Biochemist: This site mixes oily and aromatic side chains on helices with many carboxylates, so a binder has to cover the former without stranding the latter away from water. The target is the phage gp6-like head-tail connector protein from Intestinimonas butyriciproducens, and the binder is a nanobody, numbered sequentially along its chain.

The target sequence is: MDADKLARLKAYMHAEDEEDGLLCSLYEAAVTYLSGAGISDTPARASLYELAAFGLTLGYYDEMRRTDQDNPRVEENPALRRIINQLKLGEPGVL

The starting nanobody is: QVKLQQSGGGLVQPGGSLRLSCAASESISGENLWGWYRQAPGNQRELVATIYSSGSTNYADSVKGRFTISRDNAKNTVYLQMNNLEPGDTAVYYCNLLDLAAAPRLSKYWGQGTQVTVSS

Computed backbone of the complex, before any changes:
């Protein structure tokens, strides 16, 4: 993860500087998910792809910091779901 | 259902060491993140250390150089080695596991907590 992207992620999340290593790890998890879902990072979609990756990273970060329940919360962010669905519909290949 | 079982806490003098363990009841393959948290009375629970499935680690500034997080995937266990303990480290310590394999759905598991007391 390059320094410019990390800076944009931290601005997106309002994250503290001491958490750079954690944020990089969570971003790797987000990119791994998108790859496993068949979503490609291409120049034509770079901004939308970044919004999806950053949104996933924030969701992981927020869930990691939740400390007050014994039930896992698996609620999706509706805006993030829409972005991911748009990326999936734009993938080359089958009809 | 994955369950996390903690062990290794106790009472120790300042400057002493403890090793905390947290074992998962089943194997977790794929992307995951182990964490150690602590909560002293009257305070919010705070993150102490994390280890990602790649092996990448992160530490709170207050414990850098004194605490080491590690994992043993064969035993489904995360450890926290705590050296040069100080009275300010007194807290209930919790392990946590985020299973990220089914993102954006994720599963979060907590250990039961273990008391660490550093007393002169």

Structural biologist: Every structure and binding effect here is computed, not measured. In the starting model, the nanobody's CDR2 lies against target Leu22, Ser25, Glu28 and Ala29. CDR3 covers target Tyr33, Tyr60 and Glu63, while framework residues meet target Met64 and Thr67.

Biochemist: What does Leu106Val do in CDR3?

Structural biologist: It ranks about level with the start, which stays the running best. Valine still rests against target Tyr60 and Glu63, although binder Pro104 loses contact with target Tyr33. A shorter hydrophobic side chain apparently suffices here.

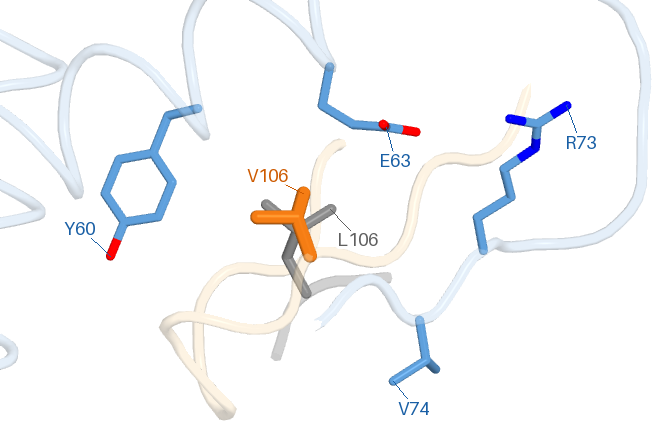
Leu106Val near target Tyr60 and Glu63, with the old side chain gray, the new one orange and target residues blue. Each close-up shows one of several predicted models, with close polar atoms joined by dashes; the discussion ignores those that don't recur across predictions.

Biochemist: And Asn58Arg/Lys108Pro, in CDR2 and CDR3?

Structural biologist: The pair is disfavored by the calculation, with no reliable placement on the target. Binder Asn58 originally touches target Leu22. Binder Lys108 makes a salt bridge with target Glu63 and hydrogen bonds to the backbone of Glu63 and Arg66. Proline cannot supply those bonds, though the arginine may also contribute.

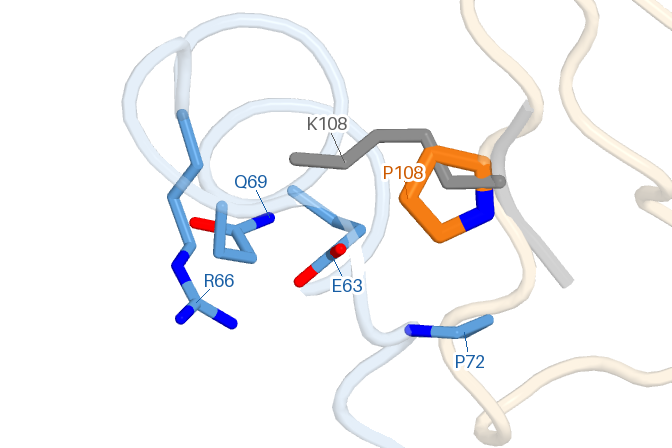
Lys108Pro near target Glu63 and Arg66, with the variant overlaid on the earlier pose.

Biochemist: How about Leu100Asp/Pro104Tyr, both in CDR3?

Structural biologist: That ranks lower, and the binding mode is uncertain. In the start, binder Leu100 leans on target Tyr60 and binder Pro104 on target Tyr33. A carboxylate may suit that aromatic surface poorly, and replacing proline could loosen the loop.

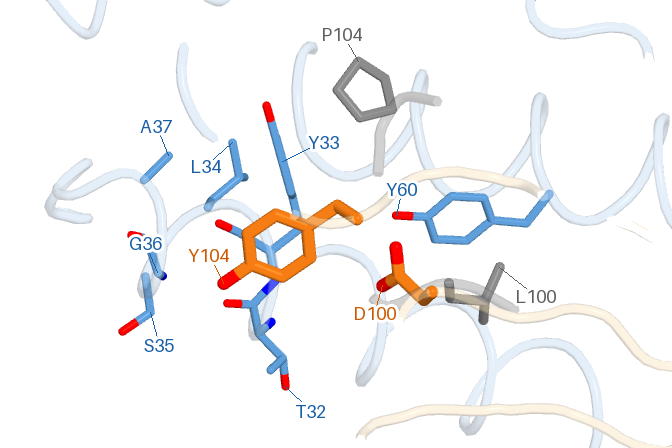
Leu100Asp/Pro104Tyr near target Tyr33 and Tyr60, with the variant superimposed on the earlier pose.

Biochemist: What comes of the neighboring mutations Ser107Ile/Lys108Asn?

Structural biologist: They rank below the start, without a trustworthy complex. Binder Ser107 only grazes target Pro72, so it has little contact to lose. Asparagine is shorter than lysine and neutral, so losing the salt bridge to target Glu63 is a plausible, unisolated cause.

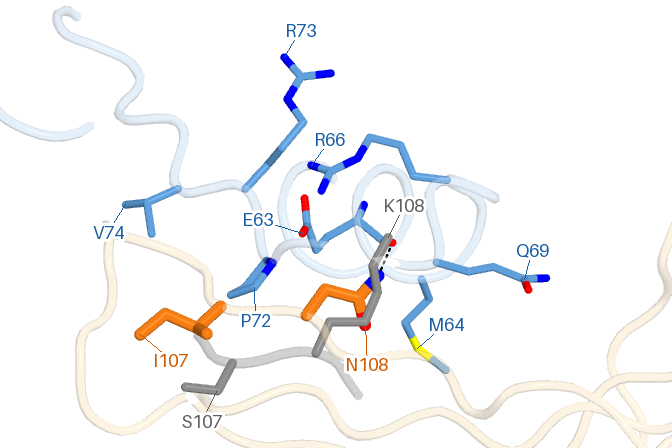
Ser107Ile/Lys108Asn near target Glu63, Arg66 and Pro72.

Biochemist: Tyr52Glu/Pro104Ala changes CDR2 and CDR3. How does it fare?

Structural biologist: The calculation disfavors it and cannot settle on a pose. Binder Tyr52 normally lies along target Ser25, Glu28 and Ala29, hydrogen bonding to the Ala29 backbone. Glutamate would bring like charge toward Glu28, while alanine removes the proline ring beside target Tyr33. Either could matter.

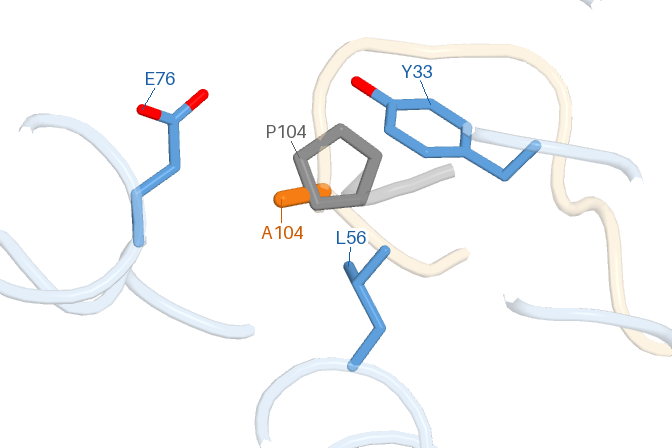
Pro104Ala near target Tyr33, Leu56 and Glu76.

Biochemist: And Ser56Arg/Leu100Gly, in the same loops?

Structural biologist: This also ranks lower, with its docking in doubt. Binder Ser56 merely brushes target Ser25, and I cannot say whether arginine finds a partner. Glycine removes the side chain that meets target Tyr60 and adds flexibility, which could be costly.

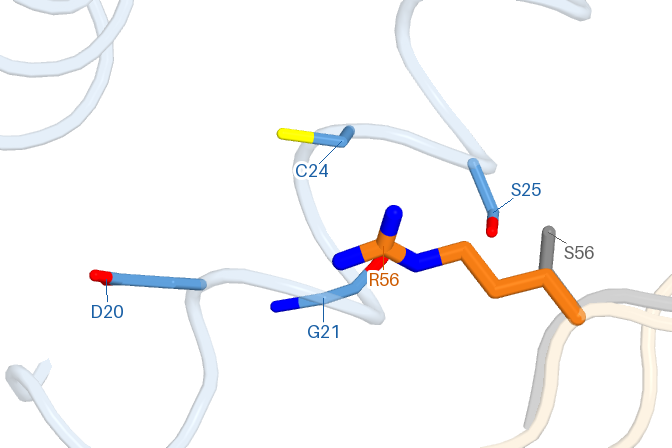
Ser56Arg near target Asp20, Gly21 and Ser25, with the variant overlaid on the earlier pose.

Biochemist: What about Leu98Met/Lys108Met, at the ends of CDR3?

Structural biologist: It is disfavored, and no dependable complex emerges, so the start remains the running best. Binder Leu98 only skims target Tyr60, Glu63 and Met64. At position 108, methionine approximates lysine's length but lacks its charged tip, so the loss may again involve target Glu63.

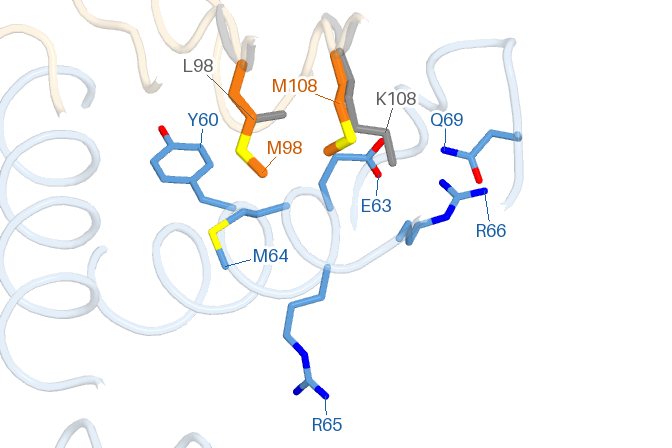
Leu98Met/Lys108Met near target Tyr60, Glu63 and Met64, with the variant placed on the earlier pose.

Biochemist: What happens with Leu98Phe alone?

Structural biologist: It ranks higher and becomes the running best. Phenylalanine sits firmly against target Tyr60, Glu63 and Met64, which leucine hardly reaches, although framework Leu47 gives up its contact with Met64. I infer that the broad ring fills space that leucine leaves open.

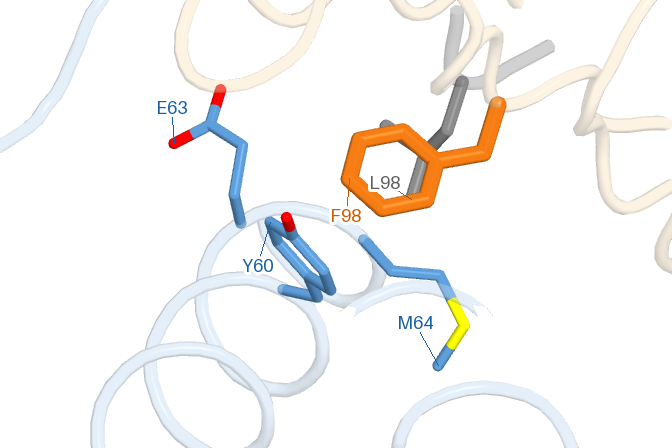
Leu98Phe beside target Tyr60, Glu63 and Met64.

Biochemist: From there, what does Phe98Met do?

Structural biologist: It ranks lower, so phenylalanine stays. Methionine meets the same target residues, and binder Leu47 regains target Met64, but binder Leu33 loses target Leu22 and binder Pro104 loses target Tyr33. A rigid ring may support the surrounding interface better than a flexible chain.

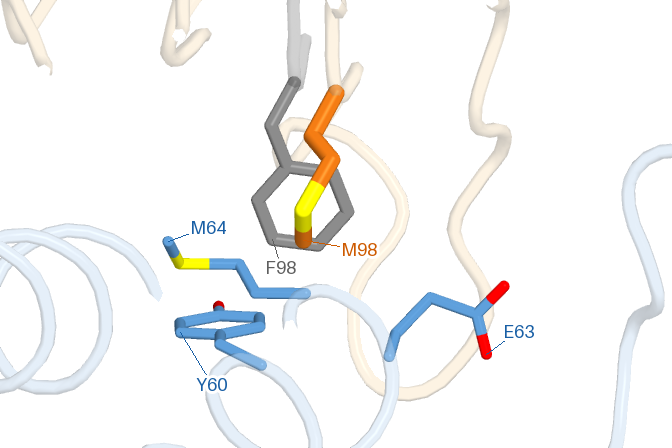
Phe98Met beside target Tyr60, Glu63 and Met64.

Biochemist: How does Leu33Tyr/Tyr109Thr, in CDR1 and CDR3, compare?

Structural biologist: It ranks far lower and has no credible pose. In the running best, binder Leu33 nestles against target Leu22 and Met64, whereas binder Tyr109 hardly contacts target Pro72. A bulky phenol might crowd that oily patch, though losing Tyr109 could also disturb the nanobody itself.

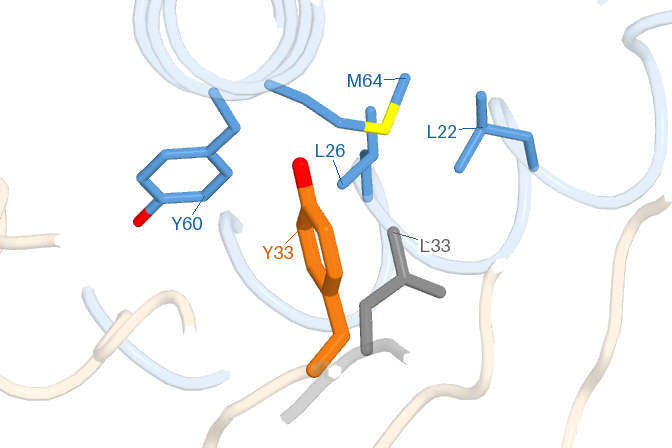
Binder Leu33Tyr near target Leu22, Leu26, Tyr60 and Met64.

Biochemist: And Asn58Asp/Phe98Leu, in CDR2 and CDR3?

Structural biologist: The calculation strongly disfavors it, leaving the arrangement unresolved. In the running best, binder Asn58 hydrogen bonds to the backbone of target Glu18 and Gly21 and lies against Glu19, Gly21 and Leu22. Aspartate loses the amide donor and brings negative charge to an acidic stretch. The reversion to leucine also surrenders the favored ring.

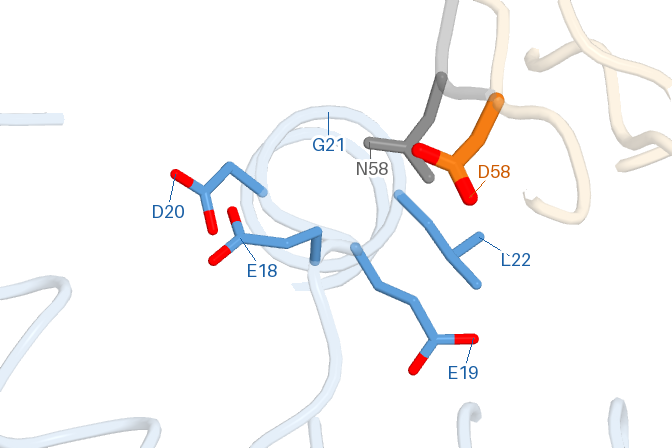
Asn58Asp near target Glu18, Glu19, Gly21 and Leu22.

Biochemist: What does Tyr52His/Leu100Asp give?

Structural biologist: It ranks lower, and the nanobody adopts a different pose. Binder residue 52 leaves target Ser25, Glu28 and Ala29 for Tyr33 and Gly36. Binder residue 100 trades target Tyr60 for a salt bridge with Arg81. That new ion pair apparently fails to compensate for the original fit.

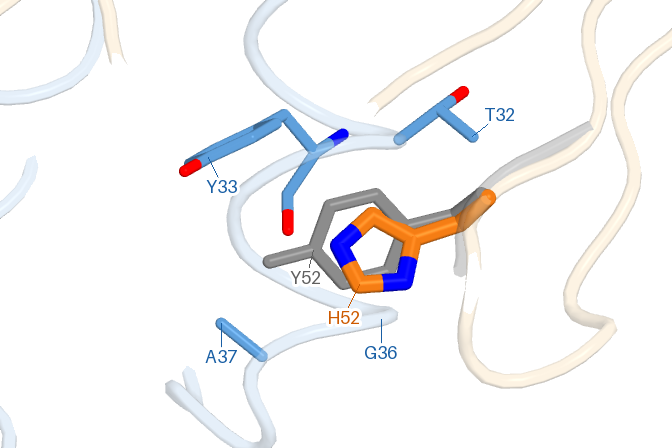
Tyr52His near target Tyr33 and Gly36, with the old binder laid onto the new pose.

Biochemist: How about Tyr52Asp/Phe98Tyr?

Structural biologist: That falls far below the running best, with no convincing placement. Aspartate would replace the ring beside target Glu28 with like charge. Tyrosine at binder position 98 adds a hydroxyl that may lack a partner around target Tyr60 and Met64, but this pair cannot show whether tyrosine alone is tolerated.

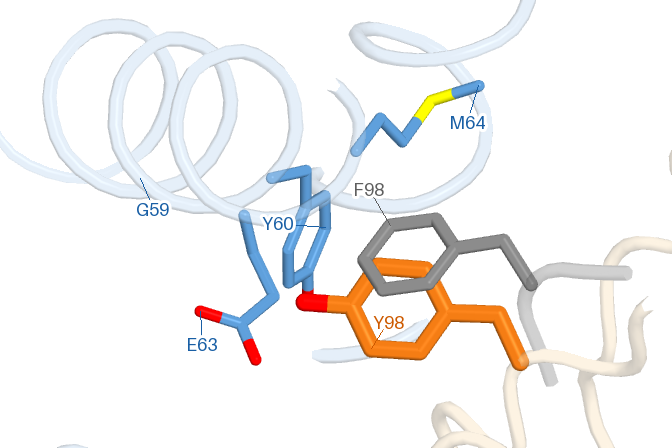
Phe98Tyr near target Gly59, Tyr60, Glu63 and Met64.

Biochemist: What if Asn58Asp comes with a different partner, as Asn58Asp/Leu106Ser?

Structural biologist: It is disfavored. Aspartate still touches target Gly21 and Leu22 but loses asparagine's backbone hydrogen bonds and its contact with Glu19. Serine scarcely reaches target Tyr60 and Glu63. Elsewhere, binder Leu100 gains target Ala29, while binder Leu33 and Pro104 lose target Leu22 and Tyr33, respectively. Both mutated positions shed contacts, so either may be responsible.

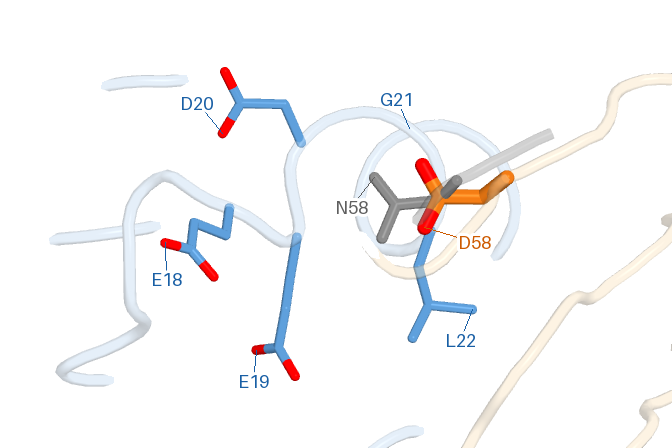
Asn58Asp beside the target stretch from Glu18 to Leu22.

Biochemist: And Thr50Leu/Phe98Ser, in CDR2 and CDR3?

Structural biologist: It is heavily disfavored, and the complex cannot be modelled with confidence. Binder Thr50 already abuts target Leu22, where a larger leucine might not fit. Serine would leave the ring's space beside target Tyr60, Glu63 and Met64 largely empty.

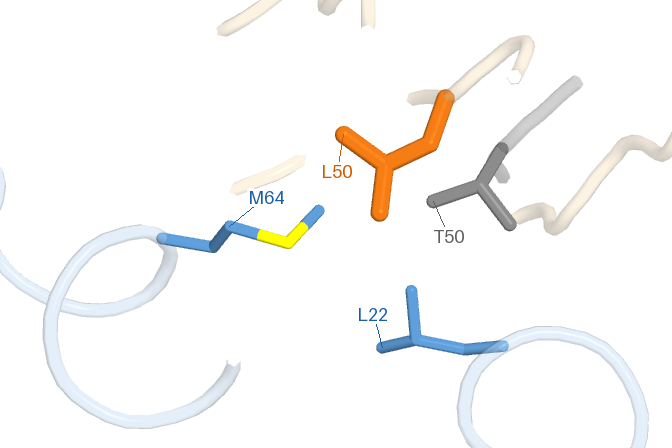
Thr50Leu near target Leu22 and Met64.

Biochemist: What about Ser56Ile/Tyr59Leu, both in CDR2?

Structural biologist: The pair is favored and joins Phe98 in the running best. Where serine only brushes target Ser25, isoleucine settles against target Gly21, whose lack of a side chain leaves the helix surface accessible. Binder Ser54 also gains a hydrogen bond to target Glu28. Residue 59 stays marginally in touch with target Glu18. The contacts point toward isoleucine, but neither mutation is tested alone.

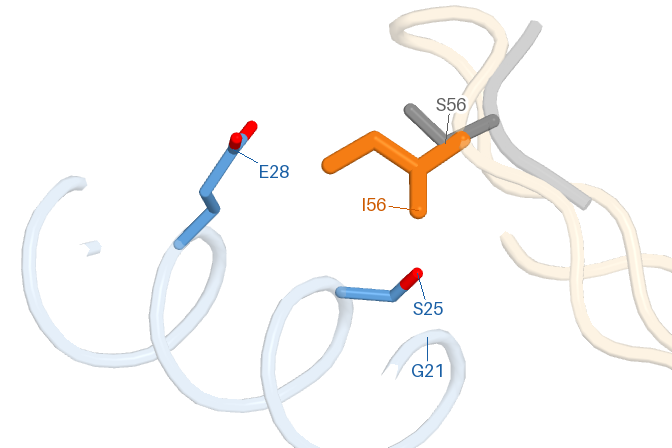
Ser56Ile near target Gly21, Ser25 and Glu28.

Biochemist: What does Ala103Met do in CDR3?

Structural biologist: It ranks lower than that new running best. Methionine keeps alanine's contact with target Tyr33 and adds Tyr60, and binder Leu100 gains target Ala29. However, the hydrogen bond between binder Ser54 and target Glu28 disappears. The extra bulk may shift the nanobody slightly, so added contact need not improve predicted binding.

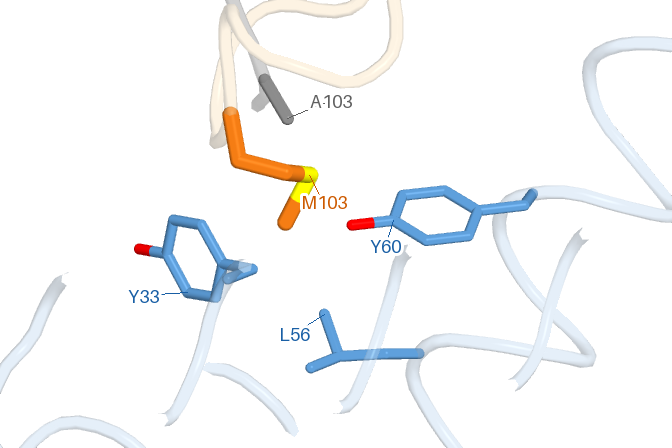
Ala103Met near target Tyr33, Leu56 and Tyr60.

Biochemist: And Glu31Asn/Leu100Met, in CDR1 and CDR3?

Structural biologist: That ranks higher, and both mutations carry forward. Asparagine retains glutamate's contact with target Thr32, adds Ala29 and hydrogen bonds to its backbone, as an amide donor can. Methionine keeps target Tyr60 and extends to Leu26 and Ala29, probably helped by its long, unbranched chain. Both gain contacts, so the credit cannot be divided.

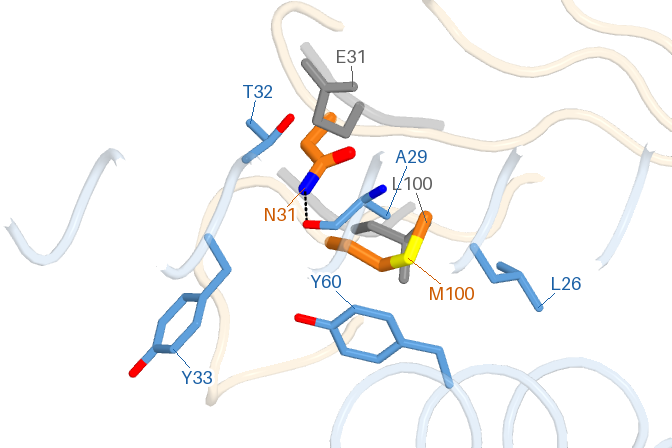
Glu31Asn/Leu100Met near target Leu26, Ala29, Thr32 and Tyr60.

Biochemist: How does Ala103Gly/Leu106Val fare in CDR3?

Structural biologist: It ranks essentially the same, so the running best is unchanged. Glycine trades contact with target Tyr33 for a backbone hydrogen bond to Tyr60. Valine keeps target Tyr60 but loses Glu63 and Pro72. Binder Leu33, Pro104 and Lys108 gain contact with target Met64, Leu56 and Glu63, respectively, while binder Leu47 loses target Arg65. These exchanges seem to balance.

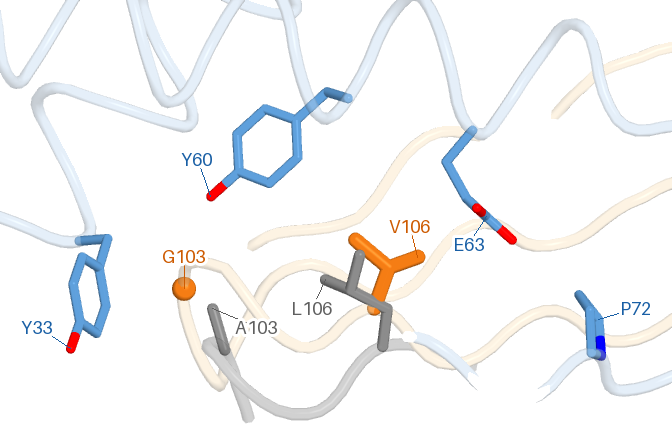
Ala103Gly/Leu106Val near target Tyr33, Tyr60, Glu63 and Pro72.

Biochemist: Which design is best overall?

Structural biologist: The one carrying Glu31Asn/Ser56Ile/Tyr59Leu/Leu98Phe/Leu100Met. It ranks far higher than the start, and its interface is predicted with confidence.

Its sequence is: QVKLQQSGGGLVQPGGSLRLSCAASESISGNNLWGWYRQAPGNQRELVATIYSSGITNLADSVKGRFTISRDNAKNTVYLQMNNLEPGDTAVYYCNLFDMAAAPRLSKYWGQGTQVTVSS

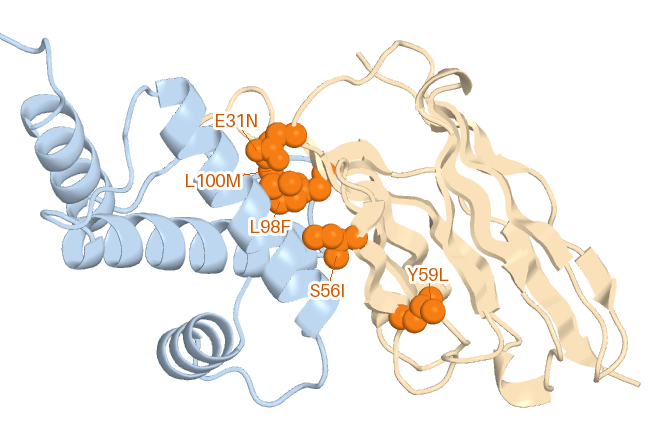
The final complex, with the target pale blue, the binder pale orange and side chains that differ from the start as orange spheres.

Biochemist: So what does this target want from a binder?

Structural biologist: The predictions favor nonpolar side chains fitted to its helices. The clearest case is phenylalanine at binder position 98, against target Tyr60, Glu63 and Met64, where it outranks leucine and methionine. Binder Met100 spanning target Leu26, Ala29 and Tyr60 and binder Ile56 over target Gly21 each belong to a favored pair. Position 106 accepts leucine or valine, and 103 appears to prefer a small residue.

Polar groups are favored where they have a definite partner. Binder Asn31 and Tyr52 bond to the backbone of target Ala29, binder Asn58 to the backbone around target Gly21, and binder Ser54 to target Glu28. Binder Lys108 pairs with target Glu63, while framework Tyr37, Arg45 and Trp110 hold the region around target Thr67.

The predictions argue against acidic residues at binder positions 52, 58 and 100, against replacing Lys108, and against extra bulk at 33, 50 and 103. Of those warnings, only Ala103Met is isolated; the others come from paired mutations and remain tentative.